The starting design is a helical minibinder that lies against an antiterminator Q family protein from Hafnia, touching it mainly through its second helix. Every structure here is a model, and every effect on binding comes from calculation rather than experiment.

Target: MRDIQKVLDMWGAWVASDSNGVDWPRVAAGFKGITPPPRKSRQQCCDDDGIAIDTAVGRLKNHNYDSYELLILYYVLRVPFRKIGKMKHCSDTHICKRIQAAEGFIDGCLAMAGITLELDC

Starting binder: SIREAIRFIERIIEIVDDIFELFYEIAENMDDPEESDRILDELDRIHDKIMRILNRILSKLEEILNQ

Computed backbone of the complex, before any changes:
């Protein structure tokens, strides 16, 4: 059984390690200058896993852009539910539930494609 | 009942939110801004973990209710 939170945490670190800080989608909020945590503080997936996961995230982006933004905020930029909730004028419980749904979408995409990741044990 | 269990978890979420608001207030009023930021970050991490657990329990209860 796949630990989708571990998968997305390692994907987020992988995305952040490739960043010059300007390639992520802009979100409607005043959190200019937010950068991901330093690479050393986060375990990241290998490139093959990163590409596979990012493909599934791209499918979510096309299907539901708002859910895609939440994954970027939480997993790439490490913004906590409370701060995302303030930006979106929603409760942190609402944000948590939306992120869980997005996680399920990614998990479903990987399962449907029959993808086995190196980080899967 | 399952509905009563759901209601109970929802009340726990409210209490957790209230408790963390007090923690945030205390941390925001600390004299050392670096220590304040560190503690606020840790409070956010702990709060997110608790919320994930509570919302997972709600999801399981809702599944049982819909059986």
């Amino acid at each position: 059984m796949r630990d989708i939170q571990k998968v997305l945490d390692m994907w987020g670190a992988w995305v952040a390690s490739d960043s010059n800080g300007v390639d992520w989608p802009r979100v409607a909020a005043g959190f200019k200058g937010i950068t991901p945590p330093p690479r050393k503080s986060r375990q990241q997936c290998c490139d093959d896993d990163g590409i596979a996961i990012d493909t599934a995230v791209g499918r979510l982006k096309n299907h539901n852009y708002d859910s895609y933004e939440l994954l970027i905020l939480y997993y790439v930029l490490r913004v906590p539910f409370r701060k995302i909730g303030k930006m979106k004028h929603c409760s942190d419980t609402h944000i948590c539930k939306r992120i869980q749904a997005a996680e399920g979408f990614i998990d479903g995409c990987l399962a449907m494609a029959g993808i086995t990741l190196e980080l899967d044990c | 009942s399952i509905r009563e269990a759901i209601r109970f978890i929802e009340r726990i979420i409210e209490i957790v939110d209230d408790i963390f608001e007090l923690f945030y207030e205390i941390a925001e009023n600390m004299d050392d801004p670096e220590e304040s930021d560190r503690i606020l970050d840790e409070l956010d991490r702990i709060h997110d973990k608790i919320m994930r657990i509570l919302n997972r329990i709600l999801s399981k209860l809702e599944e049982i209710l819909n059986q």

On that helix, the binder's Asp44 and Asp48 rest against target Pro80, and Asp44 forms a salt bridge with target Arg82. Further along, binder Met51, Arg52 and Asn55 meet a patch that includes target Tyr74, Thr93, Cys96 and Lys97. The first helix contributes Tyr24 and Asp17.

## Tyr24→Leu and Leu58→Ala

Binder Tyr24 lies against target Arg82, while Leu58 just grazes target Lys97. Are Tyr24→Leu and Leu58→Ala together likely to make the binder stickier?

Prediction: No, binding is likely about the same. Leu24 still meets Arg82, Ala58 has no lasting contact, and the binder's backbone at Arg52 gains a hydrogen bond to target Gln100. Neither original side chain seems essential, and the starting design remains the running best.

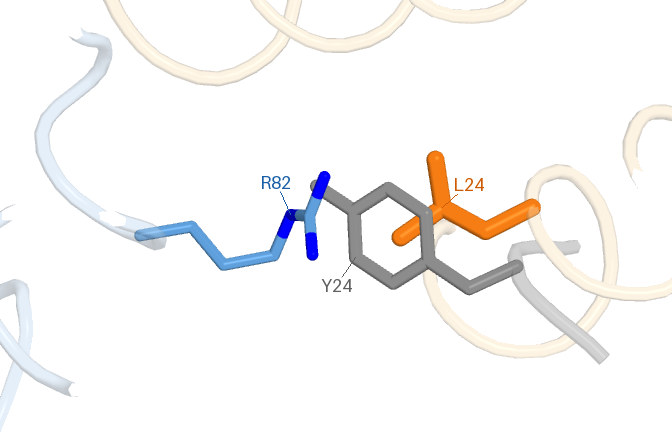
Tyr24→Leu beside target Arg82, with the old side chain gray, the new one orange and target residues blue. Each close-up shows one of several predicted models, with close polar atoms joined by dashes; the text goes by what most predictions agree on, which may be fewer bonds.

## Leu65→Ala

Binder Leu65 makes no consistent contact with the target. What does Leu65→Ala do to binding?

Prediction: It leaves binding essentially unchanged. Alanine also stays out of contact, which probably explains the indifference. Leucine stays.

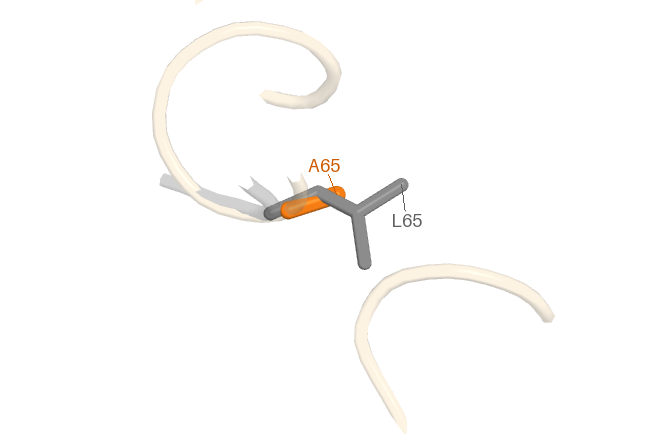
Leu65→Ala, with the old binder overlaid on the new pose and no target residue near enough to draw.

## Arg52→Val

Binder Arg52 hydrogen-bonds to target Gln5, Tyr74 and Tyr75 and leans on Phe81. Does binding go down after Arg52→Val?

Prediction: No, it stays about level. Valine keeps only the Phe81 contact, suggesting that arginine's hydrogen bonds bring little net benefit, perhaps because confining a long, charged side chain has its own cost. The change is not kept.

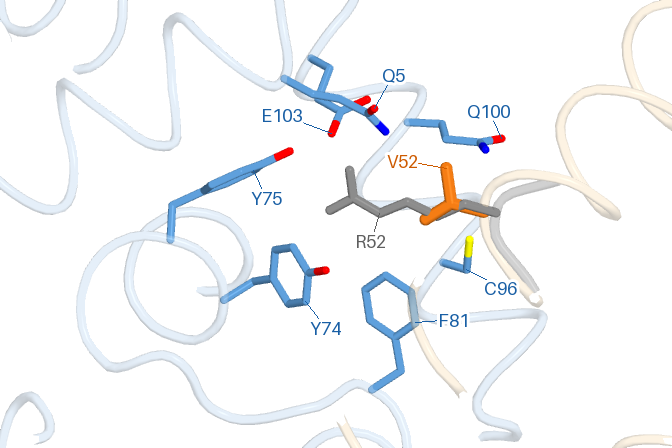
Arg52→Val among target Gln5, Tyr74, Tyr75 and Phe81.

## Asp48→Asn and Met51→Ile

Binder Asp48 sits against target Pro80 and Phe81 and hydrogen-bonds to the Phe81 backbone; Met51 touches target Thr93. With Asp48→Asn and Met51→Ile swapped in, does the binder hold on differently?

Prediction: Yes, it loses much of its hold, and the model cannot place it reliably. Asparagine may accept the backbone hydrogen bond less well, or branched isoleucine may fit poorly, but the two effects cannot be separated. Both changes are dropped.

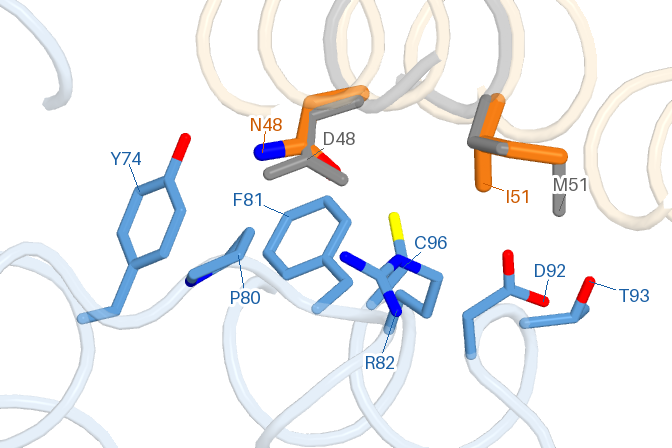
Asp48→Asn and Met51→Ile near target Pro80, Phe81 and Thr93.

## Asp48→Gly

Asp48→Gly removes the binder side chain that meets target Pro80 and Phe81. Should we worry about binding?

Prediction: Yes, it gets far worse, with no dependable pose. Glycine offers nothing to replace aspartate's contacts and may also loosen the helix. Aspartate stays.

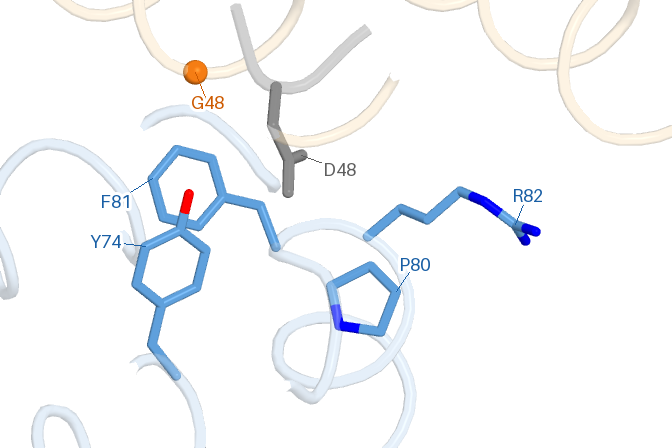
Asp48→Gly beside target Tyr74, Pro80, Phe81 and Arg82.

## Leu58→Phe

Binder Leu58 only brushes target Lys97. Is Leu58→Phe likely to make the binder stickier?

Prediction: No, likely about the same. The ring does settle against Lys97, but with both smaller and larger residues tolerated, this position looks peripheral. The running best stands.

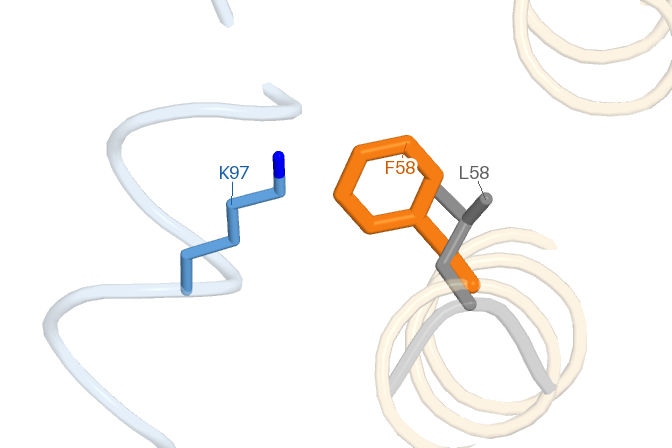
Leu58→Phe next to target Lys97.

## Asn55→Glu

Binder Asn55 rests on target Cys96 and Lys97. How does Asn55→Glu affect binding?

Prediction: It makes little difference. Glutamate touches the same residues without forming a salt bridge to the lysine, so its charge apparently goes unused. It is not adopted.

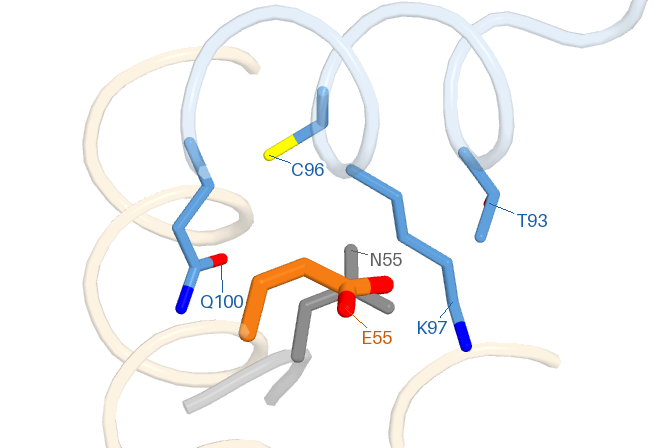
Asn55→Glu with target Thr93, Cys96, Lys97 and Gln100.

## Asp17→Lys

Binder Asp17 sits close to target Asp92, another negative charge. Does binding fall after Asp17→Lys?

Prediction: No, it holds roughly steady. Lysine removes the like-charge pairing but scarcely reaches Asp92, so that repulsion may matter little. The starting design is still the running best.

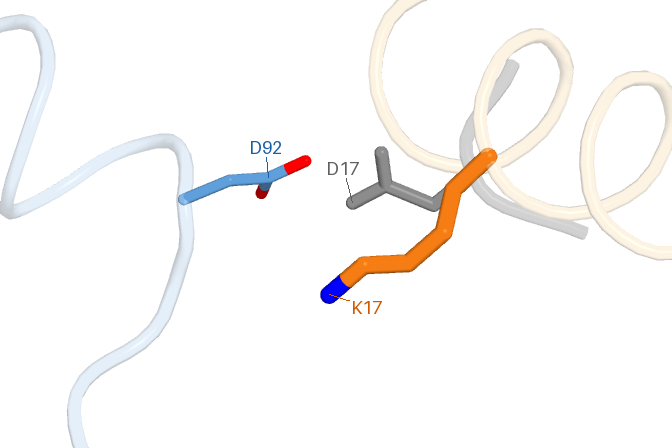
Asp17→Lys near target Asp92.

## Arg52→Gln

Binder Arg52 reaches target Gln5, Tyr74, Tyr75 and Phe81. If we swap in Arg52→Gln, does the grip change?

Prediction: Yes, the binder holds on better. Glutamine packs against Gln5, Tyr74 and Phe81 and keeps the hydrogen bond to Tyr75. It plausibly fills the site better than valine while avoiding arginine's bulk and charge. This becomes the running best.

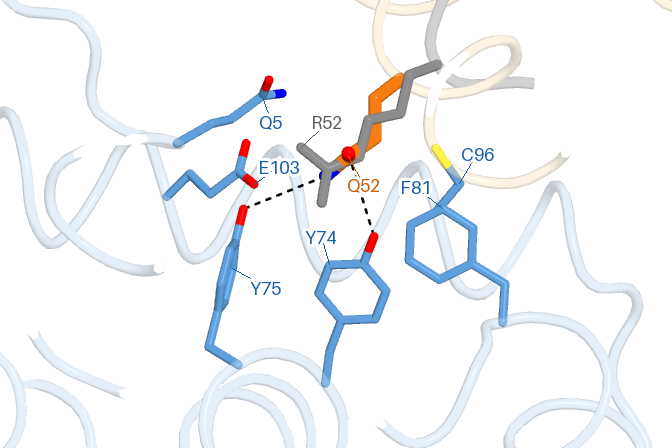
Arg52→Gln among target Gln5, Tyr74, Tyr75 and Phe81.

## Asn55→Leu

Binder Asn55 still lies on target Cys96 and Lys97. Is there reason to fear Asn55→Leu?

Prediction: No, it should enhance binding. Leucine keeps both contacts and adds target Thr93, while its backbone hydrogen-bonds to target Gln100. Since glutamate brought no gain, the patch seems to prefer a nonpolar partner, which suits cysteine and lysine's hydrocarbon stem. Leu55 joins Gln52 in the running best.

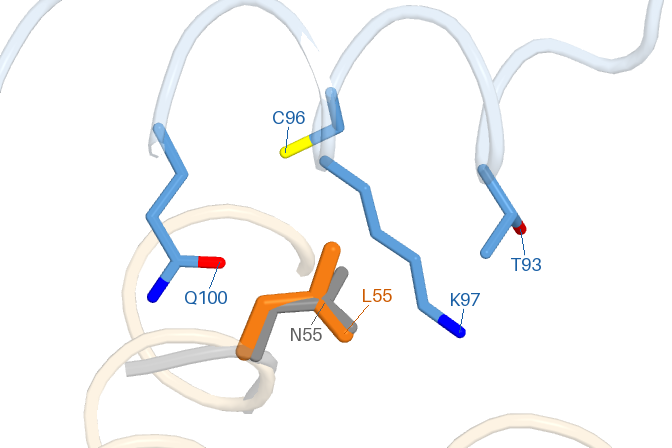
Asn55→Leu with target Thr93, Cys96, Lys97 and Gln100.

## Asp48→Pro

Binder Asp48 now touches target Tyr74 as well as Pro80 and Phe81. Is Asp48→Pro likely to make the binder stickier?

Prediction: No, likely far less sticky, and no convincing pose emerges. Proline cannot supply aspartate's hydrogen bond and probably distorts the helix in the middle of the interface. It is discarded.

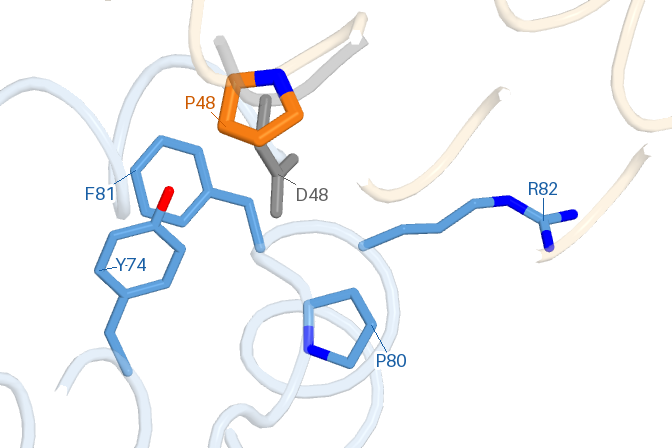
Asp48→Pro beside target Tyr74, Pro80, Phe81 and Arg82.

## Asp17→Phe

Binder Asp17 remains near the like-charged target Asp92. What does Asp17→Phe do to binding?

Prediction: It impairs binding. Phenylalanine finds no stable partner on the target, and the contacts do not explain the loss. Removing the charge is evidently not enough, and the running best stands.

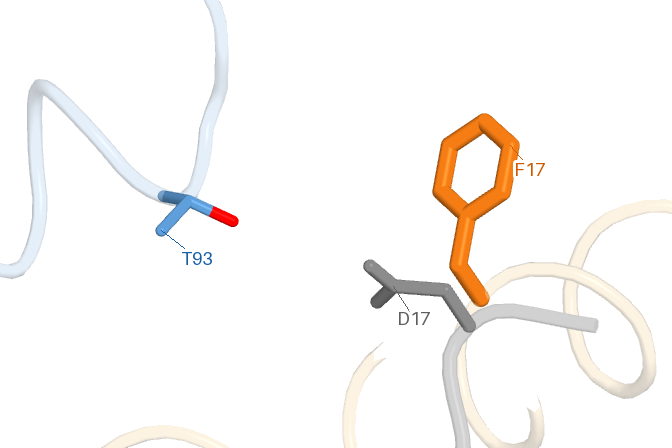
Asp17→Phe with target Thr93.

## Asp17→Asn and Asp48→Met

Binder Asp17 neighbors target Asp92, and Asp48 meets target Tyr74, Pro80 and Phe81. Does binding go down after Asp17→Asn with Asp48→Met?

Prediction: No, it goes up, and the binder shifts position. Asn17 makes no persistent contact. Met48 gives up the backbone hydrogen bond but nestles among target Tyr74, Phe81, Cys96 and Ile99.

Binder Glu21 and Asp41 gain salt bridges to target Arg82 and Arg78, respectively. Binder Asp44 trades its Arg82 bridge for a hydrogen bond to Tyr74, while Gln52 leaves Phe81 and Leu55 leaves Cys96.

Flexible, helix-friendly methionine plausibly fills a hydrophobic pocket that the shorter replacements could not, though neither change is tested alone. Both enter the running best.

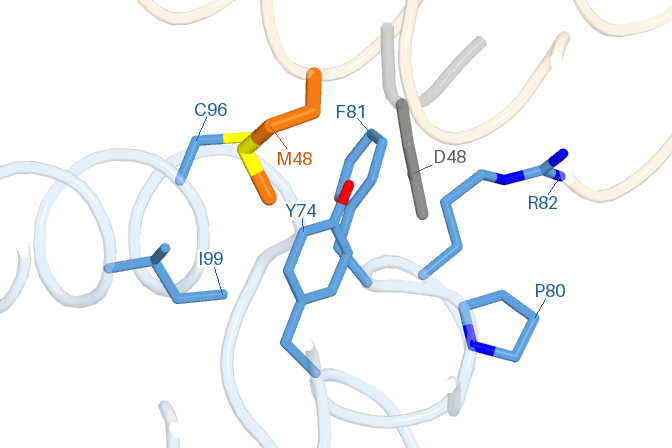
Asp48→Met among target Tyr74, Phe81, Cys96 and Ile99.

## Gln52→Arg

In the shifted pose, binder Gln52 hydrogen-bonds to target Gln5 and Glu103 and lies against Gln100. Does restoring arginine with Gln52→Arg alter the hold?

Prediction: Yes, the hold weakens greatly, even though arginine forms a salt bridge with Glu103 and a hydrogen bond to target Tyr75. Binder Asp41 also gains a bridge to target Arg39, and Leu55 slips from Thr93 to Cys96. The contacts alone do not account for the drop, though the longer side chain may disturb the helix's seating. Glutamine stays.

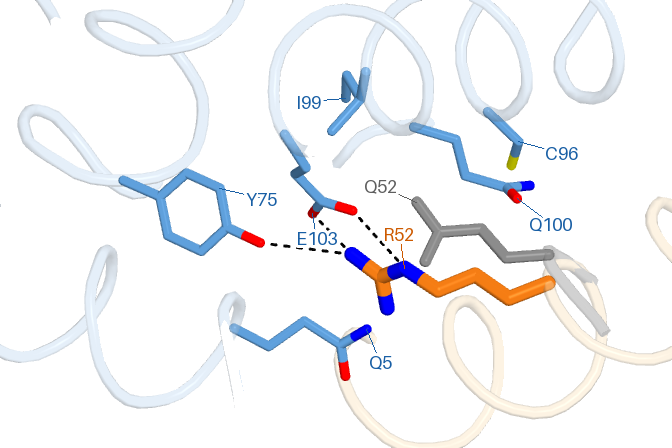
Gln52→Arg with target Gln5, Tyr75, Gln100 and Glu103.

## Asp44→Val

Binder Asp44 rests on target Tyr74 and Pro80, hydrogen-bonding to Tyr74 and the Phe81 backbone. Should Asp44→Val worry us?

Prediction: Yes, binding worsens sharply and the pose becomes uncertain. Valine's side chain can make neither hydrogen bond, so it probably removes a polar anchor. The change is rejected.

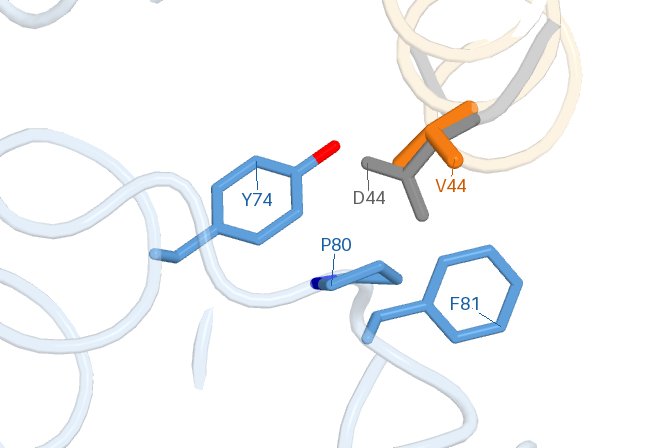
Asp44→Val, overlaid on the earlier design's pose, beside target Tyr74, Pro80 and Phe81.

## Arg45→Tyr

Binder Arg45 forms a salt bridge with target Asp9, hydrogen-bonds to Tyr74 and lies along Arg78 despite their shared charge. Is Arg45→Tyr likely to make the binder stickier?

Prediction: No, likely much less sticky. Tyrosine keeps no regular target contact. Binder Asp44 picks up Phe81, Lys49 hydrogen-bonds to Gln5, and Leu55 moves from Thr93 to Cys96, but these apparently cannot replace arginine's reach and charge. Arginine stays.

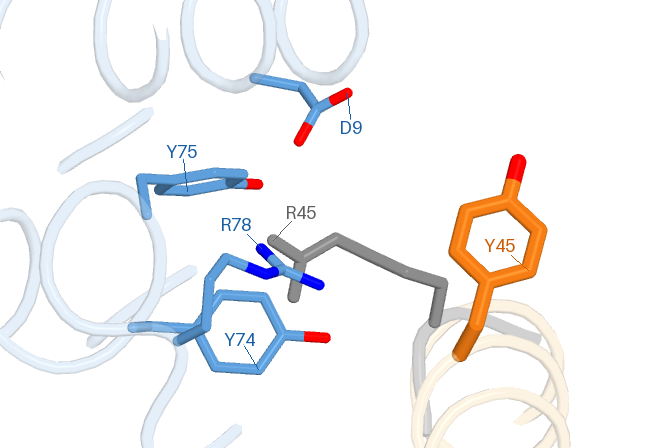
Arg45→Tyr with target Asp9, Tyr74, Tyr75 and Arg78.

## What this target wants

The best candidate overall carries Asp17→Asn, Asp48→Met, Arg52→Gln and Asn55→Leu. Its interface is confidently modelled, and it is predicted to bind far better than the starting design.

Final binder: SIREAIRFIERIIEIVNDIFELFYEIAENMDDPEESDRILDELDRIHMKIMQILLRILSKLEEILNQ

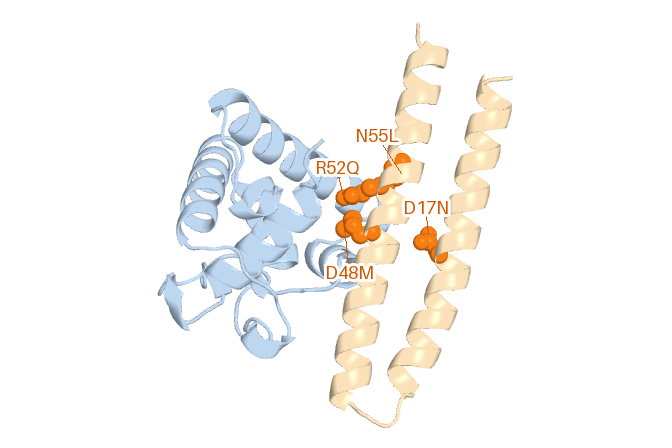
The final complex, with the target pale blue, the binder pale orange and the changed side chains as orange spheres.

The predictions favor a second helix that combines nonpolar packing with well-placed polar groups. Binder Met48, introduced alongside Asn17, occupies the pocket around target Tyr74, Phe81, Cys96 and Ile99, while Leu55 covers Thr93 and Lys97. Position 44 favors aspartate for Tyr74 and the Phe81 backbone, position 45 arginine for Asp9, and position 52 neutral glutamine for Gln5 and Glu103. Binder Glu21 and Asp41 add salt bridges to target arginines, though their individual worth is untested.

The predictions argue against glycine or proline at 48, valine at 44, tyrosine at 45, phenylalanine at 17 and, especially in the final pose, arginine at 52. The changes tried at 24, 58 and 65 make little computed difference.